Student: The target is an adenylyltransferase/cytidyltransferase family protein from Myroides, possibly just one domain, and the binder is a nanobody.

Target: MKTGITFIAFDHLHAGYISMLEEAKSQCDYLIVGLQTNPNNKKDYKVLTPKSLVERYIQLNACKYVDEIVPYITDQDLEDIMCSFNIDVRIIGEEYKGKNFTAKSYCLKKGIEIYYNKR

Starting nanobody: QVQLVESGGGLVQVGGSLRLSCVVSGSNVTFSTWGWYRQAPGKRREMVADINFLGLTNYAGSVKGRFTISRDNAKKTSYLQMNNVKPEDTGVYYCRLKLGGDYWGQGTQVTVSS

The two are predicted to dock like this:
Amino acid sequence: MKTGITFIAFDHLHAGYISMLEEAKSQCDYLIVGLQTNPNNKKDYKVLTPKSLVERYIQLNACKYVDEIVPYITDQDLEDIMCSFNIDVRIIGEEYKGKNFTAKSYCLKKGIEIYYNKR
Amino acid sequence: QVQLVESGGGLVQVGGSLRLSCVVSGSNVTFSTWGWYRQAPGKRREMVADINFLGLTNYAGSVKGRFTISRDNAKKTSYLQMNNVKPEDTGVYYCRLKLGGDYWGQGTQVTVSS
Repeated sequence: MKTGITFIAFDHLHAGYISMLEEAKSQCDYLIVGLQTNPNNKKDYKVLTPKSLVERYIQLNACKYVDEIVPYITDQDLEDIMCSFNIDVRIIGEEYKGKNFTAKSYCLKKGIEIYYNKR
Repeated sequence: QVQLVESGGGLVQVGGSLRLSCVVSGSNVTFSTWGWYRQAPGKRREMVADINFLGLTNYAGSVKGRFTISRDNAKKTSYLQMNNVKPEDTGVYYCRLKLGGDYWGQGTQVTVSS
């Protein structure tokens, strides 16, 4: 089973995000999605509101391309998530080609494939 | 190897309370999602409750306000507190751990008697 992971922050799950998730799912058999609970700010465990998080979680959970959702708050949470699962491919937007991003060095160290999502 | 063991099932009177436990061995559960499911004879297995690593919960409508799911990462345990039980709560209760895939317990029988 090839396990992929991608991390997203969104207000509403519009068609553009669904297309990105479809492409991410095409790279693996099981897609884990890290859902950032507060994309703008705080480096602690607080969420903006339970309703806003719950609404975004429900939208994402309804997407047929998503097999597992793990909410996270901080960059450290993201790194901890990468270490806690047996990940075969990290999917990230192509705007990060040639740039640093959270847990990139972990992916390189462990031989995790990095797929740059084009759509 | 990940193993899930449920306990706390048994006979309970209508209106009574029961607490189910699910203990995990063989893995770190920090970023997991715990779920409790149930199945009555001749019926589909149905979701009862789940809780993610941030403590966000979801409940089936039939158990809202009566059942409470919780988790204790230090003990690698999830609990389902069942209050004000009804005859329709009778069934086998299964613990589910979602952690890069699905892991299921063997189930524990809950029987609600009048």

Where is the site?

Tutor: It spans helices, loops and strands, including the target's stretch from Asp67 to Tyr72. Numbering is sequential along each chain, not an antibody scheme. Every structure and outcome here is computed, and none is measured.

Student: Would you expect K98N+L99N to loosen the nanobody's hold?

Tutor: Yes, the predicted hold is far weaker. In CDR3, Lys98 hydrogen-bonds to the backbone of target Asp67 and lies against Glu68, while Leu99 meets target Phe85. The variant has no reliable placement. Asparagine lacks lysine's reach and leucine's greasy surface, so either edit could be responsible.

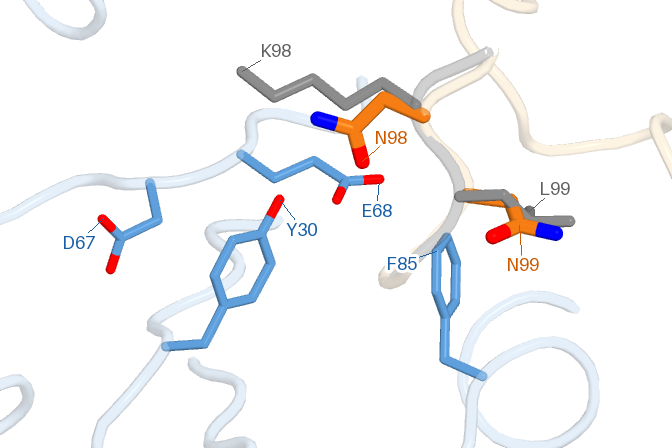
K98N+L99N near target Asp67, Glu68 and Phe85, with old side chains gray, new ones orange and target residues blue. Dashes in these pictures mark polar contacts in a single prediction; the text follows the consensus of the predictions, so the two can differ.

Student: Should L56I+G101W be avoided?

Tutor: Yes, predicted binding drops sharply. Leu56 in CDR2 has no steady contact, but the backbone of Gly101 in CDR3 hydrogen-bonds to target Glu68. No dependable pose emerges. Tryptophan may crowd that close approach, though the pair cannot be separated.

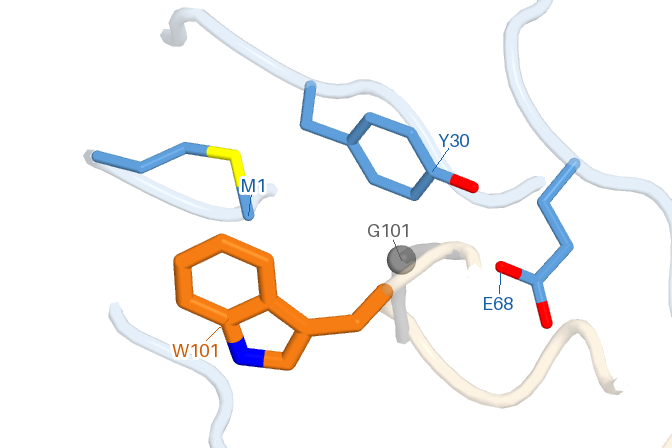
G101W near target Met1, Tyr30 and Glu68.

Student: K98H+G100I: keep or toss, binding-wise?

Tutor: Toss; modelled binding is much worse. Gly100 also bonds to target Glu68 through its backbone, and this variant finds no convincing fit. Branched isoleucine could restrict the loop, or histidine could fall short of target Asp67.

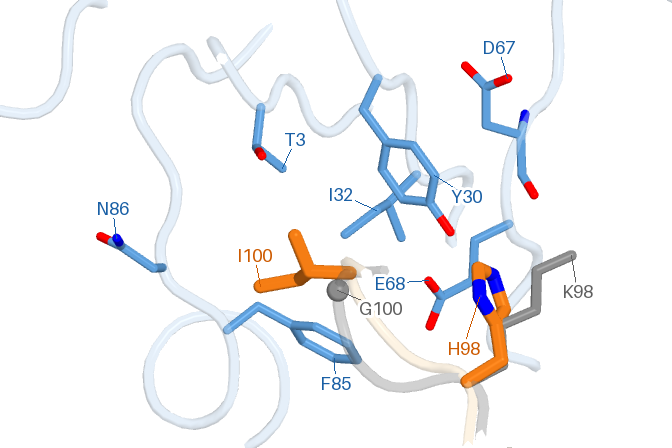
K98H+G100I near target Asp67, Glu68 and Phe85.

Student: Can you tell me whether G100F+G101R improves or worsens binding?

Tutor: It worsens predicted binding greatly. Both glycines bonded to target Glu68 become bulky, and the pose is uncertain. Arginine might seem suited to glutamate, but the existing bonds use the nanobody's backbone, which large side chains may push away.

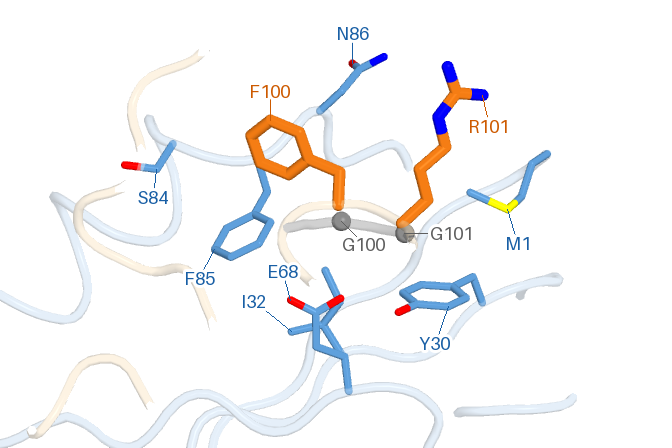
G100F+G101R near target Tyr30, Glu68 and Phe85.

Student: Would you expect F31I+G100T to loosen the hold?

Tutor: Yes, considerably, in the prediction. Phe31 in CDR1 rests against target Val70, Asp80 and Ile81. Isoleucine stays hydrophobic but loses the ring, while threonine adds branching at the Glu68 contact. Without a trustworthy pose, neither can be singled out.

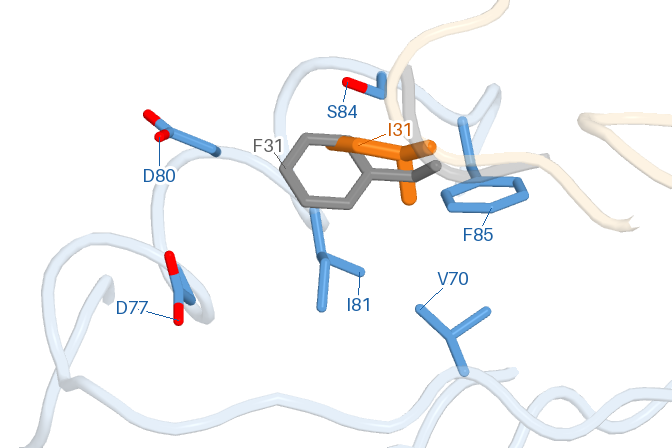
F31I near target Val70, Asp80 and Ile81.

Student: Should N52S+G100N be avoided?

Tutor: Yes, computed binding falls steeply. Asn52 in CDR2 only grazes target Tyr57, so I suspect the loss of Gly100 more. That is an inference, since both change and the variant cannot be placed reliably.

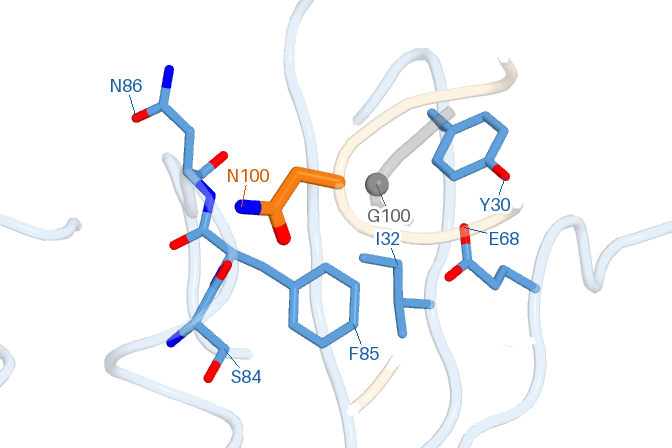
G100N near target Ile32, Glu68 and Phe85.

Student: G100K alone: keep or toss?

Tutor: Toss; predicted binding is far worse. This isolates position 100: replacing glycine is enough to leave the pose unresolved, even with a charge complementary to target Glu68. The loop probably needs glycine's small size or backbone freedom.

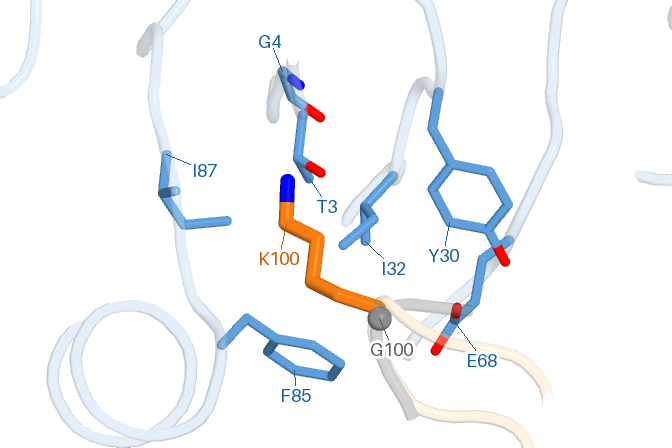
G100K near target Ile32, Glu68 and Phe85.

Student: Does F53W improve or worsen binding?

Tutor: It improves predicted binding greatly and becomes the current lead. Phe53 in CDR2 lies against target Val70 and Pro71. Trp53 keeps those, adds Tyr57 and Ile69, and hydrogen-bonds to the Ile69 backbone. Its larger ring and NH donor, which phenylalanine lacks, plausibly explain the gain. The nanobody's Gly101 also gains a backbone bond to target Tyr30.

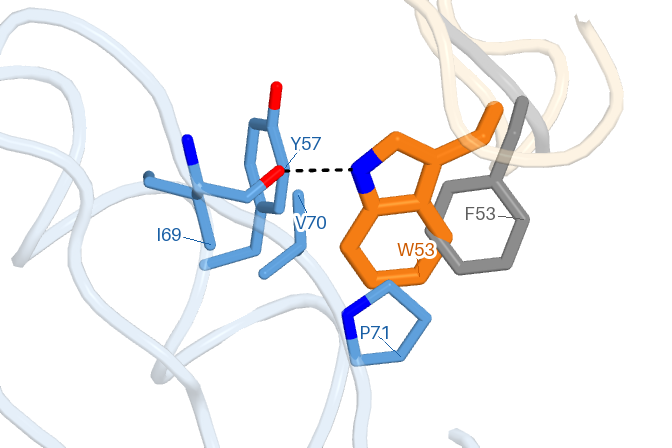
F53W near target Tyr57, Ile69, Val70 and Pro71.

Student: Would you expect L54R to loosen that lead's hold?

Tutor: Yes, the modelled hold weakens drastically. The nanobody's Leu54 in CDR2 nestles against target Leu53, Val54 and Tyr57, whereas arginine yields no credible pose. This hydrophobic helical patch probably accommodates a long, charged side chain poorly.

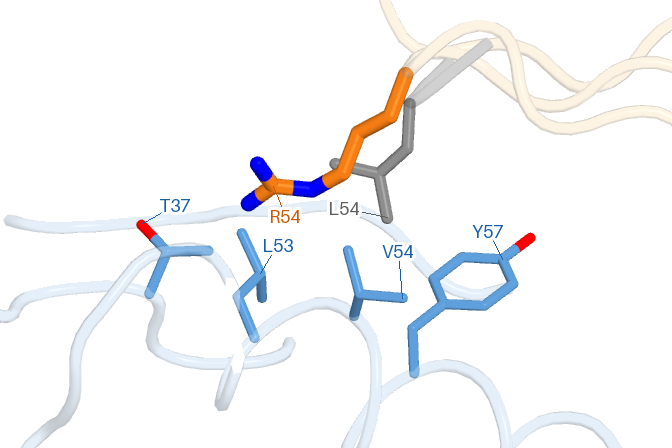
L54R near target Leu53, Val54 and Tyr57.

Student: Should G100Y be avoided?

Tutor: Yes, predicted binding is far below the current lead's. Gly100's backbone bond to target Glu68 gives way to an uncertain pose. An aromatic ring fares like lysine, suggesting a problem of room or loop shape rather than charge.

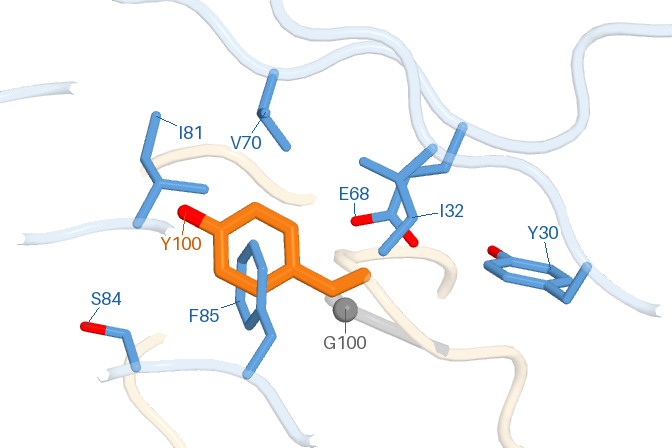
G100Y near target Glu68, Val70 and Phe85.

Student: W34I+N58K: keep or toss?

Tutor: Keep; predicted binding improves, making this the current lead, with Trp53 retained. Position 34 in CDR1 has no steady target contact before or after. Position 58 in CDR2 goes from none to a faint brush with target Asn61. The contacts do not explain the gain, and neither edit can claim it alone.

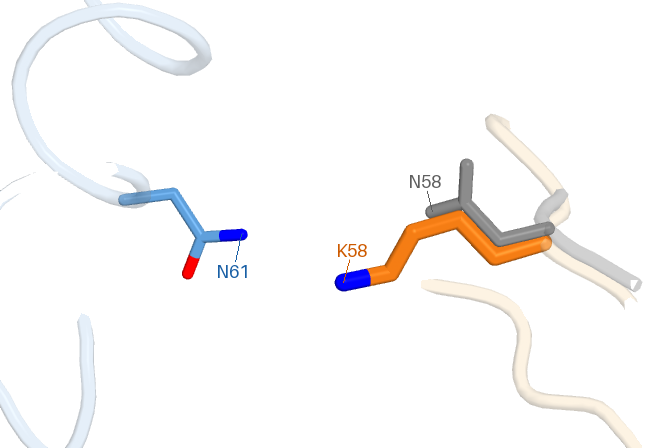
N58K near target Asn61.

Student: Can you tell me whether L56W+D102S improves or worsens binding?

Tutor: It worsens predicted binding, so the current lead stays. Leu56 now touches target Val54; Trp56 extends to Tyr57 and Ile58, and the nanobody's Asn52 gains a hydrogen bond to Tyr57. However, its Leu54 loses target Leu53 and Val54. In CDR3, Ser102 meets target Tyr30 just as Asp102 does. Tryptophan may displace a more valuable neighbor, though serine could contribute.

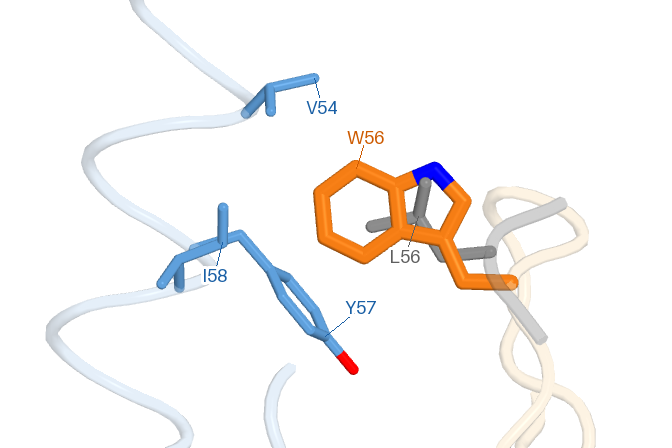
L56W near target Val54, Tyr57 and Ile58.

Student: Would you expect F31S+G101Y to loosen the hold?

Tutor: Yes, it is predicted to be much looser. In the current lead, Phe31 lies against target Pro71, and Gly101's backbone bonds to target Tyr30 and Glu68. The variant has no settled placement. Serine gives up surface and tyrosine may crowd CDR3; either could matter.

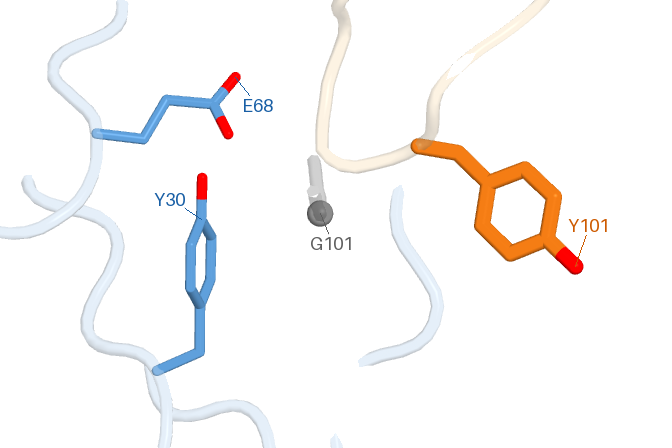
G101Y near target Tyr30 and Glu68.

Student: Should T33F+D102Y be avoided?

Tutor: Yes, modelled binding drops heavily. Thr33 in CDR1 just skims target Tyr57, and Asp102 touches target Tyr30. Rings beside those tyrosines sound attractive, but no reliable complex results. One or both may be too large.

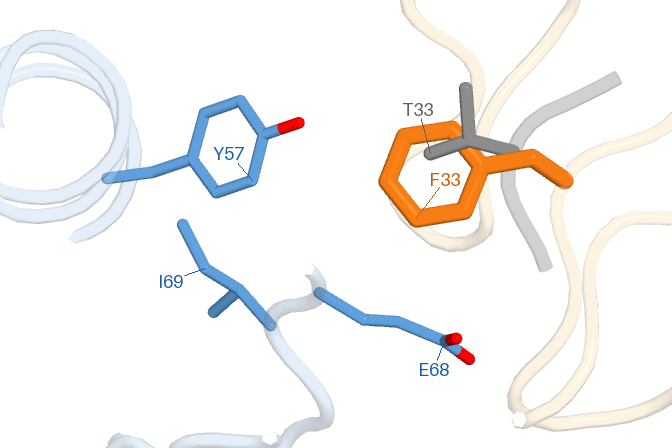
T33F near target Tyr57, Glu68 and Ile69.

Student: L56V+G101R: keep or toss?

Tutor: Toss; expected binding is far poorer, and the pose is undetermined. Valine shortens the side chain touching target Val54, while arginine may disturb the backbone bonds to target Tyr30 and Glu68. Their effects cannot be separated.

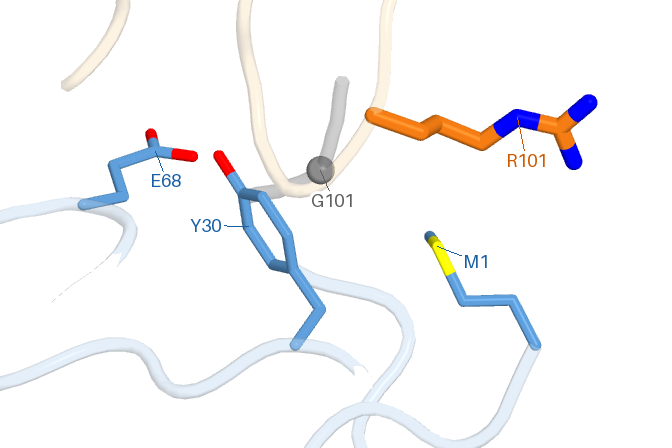
G101R near target Met1, Tyr30 and Glu68.

Student: Does N52Y+G101E improve or worsen binding?

Tutor: It worsens predicted binding severely. Asn52 now rests against target Tyr57, where tyrosine may not fit, and glutamate at 101 could repel target Glu68. No firm pose tests either idea. Since aromatic and positive replacements of Gly101 also accompany large losses, losing glycine is the simpler suspect.

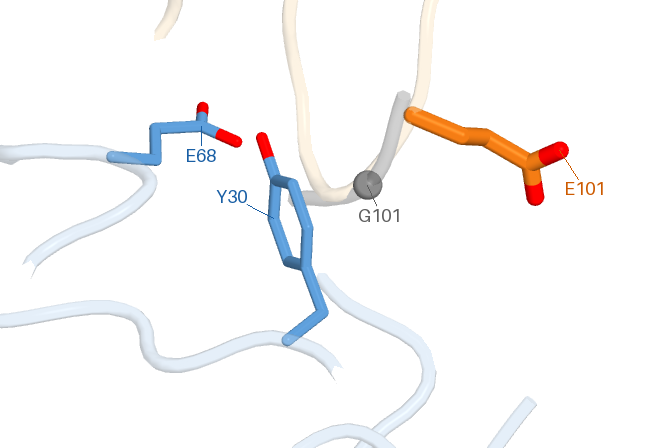
G101E near target Tyr30 and Glu68.

Student: Would you expect F31R+D102P to loosen the hold?

Tutor: No, the predicted hold tightens, and this becomes the current lead. Arg31 keeps Phe31's contact with target Pro71, hydrogen-bonds to that residue's backbone, reaches Ile81 and forms a salt bridge with Asp77. Its long chain and charged tip seem suited to this mixed surface. Pro102 keeps target Tyr30 and adds Met1, perhaps also stiffening the loop. Trp53 gains target Thr37, while Gly101 loses its bond to Tyr30. The credit belongs to the pair.

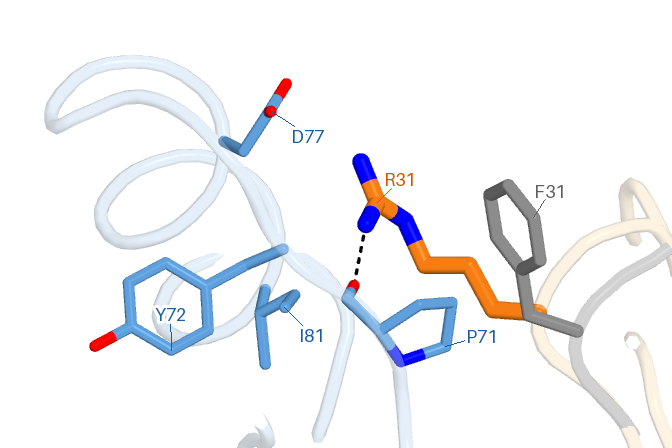
F31R near target Pro71, Tyr72, Asp77 and Ile81.

Student: Which design is best overall?

Tutor: The one carrying F31R+W34I+F53W+N58K+D102P. It is predicted to bind far better than the start, with a confidently modelled interface.

Final nanobody: QVQLVESGGGLVQVGGSLRLSCVVSGSNVTRSTIGWYRQAPGKRREMVADINWLGLTKYAGSVKGRFTISRDNAKKTSYLQMNNVKPEDTGVYYCRLKLGGPYWGQGTQVTVSS

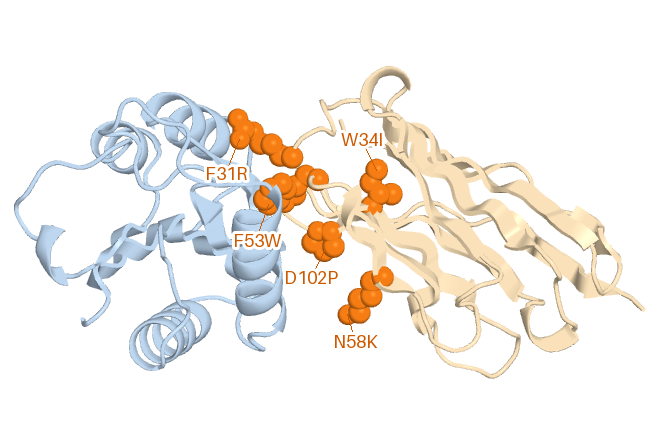
The final complex, with the target pale blue, the nanobody pale orange and side chains that differ from the start as orange spheres.

Student: So what does this target want from a binder?

Tutor: The predictions favor tryptophan at nanobody position 53, covering target Tyr57 and Ile69 through Pro71 and bonding to the Ile69 backbone. Beside it, they favor hydrophobic Leu54 against the target helix, with Asn52 and Leu56 retained.

In CDR3, they favor keeping Lys98 at target Asp67, Leu99 against Phe85, and glycines at 100 and 101, so that the backbone from 99 to 101 can bond to target Glu68. The evidence is direct for Gly100; the others change only in pairs. Arg31, reaching target Asp77, and Pro102, against Met1 and Tyr30, are favored together, as are Ile34 and Lys58, for unclear reasons.

They argue against replacing either glycine, putting arginine at 54, or adding bulk that costs Leu54 its place on the helix.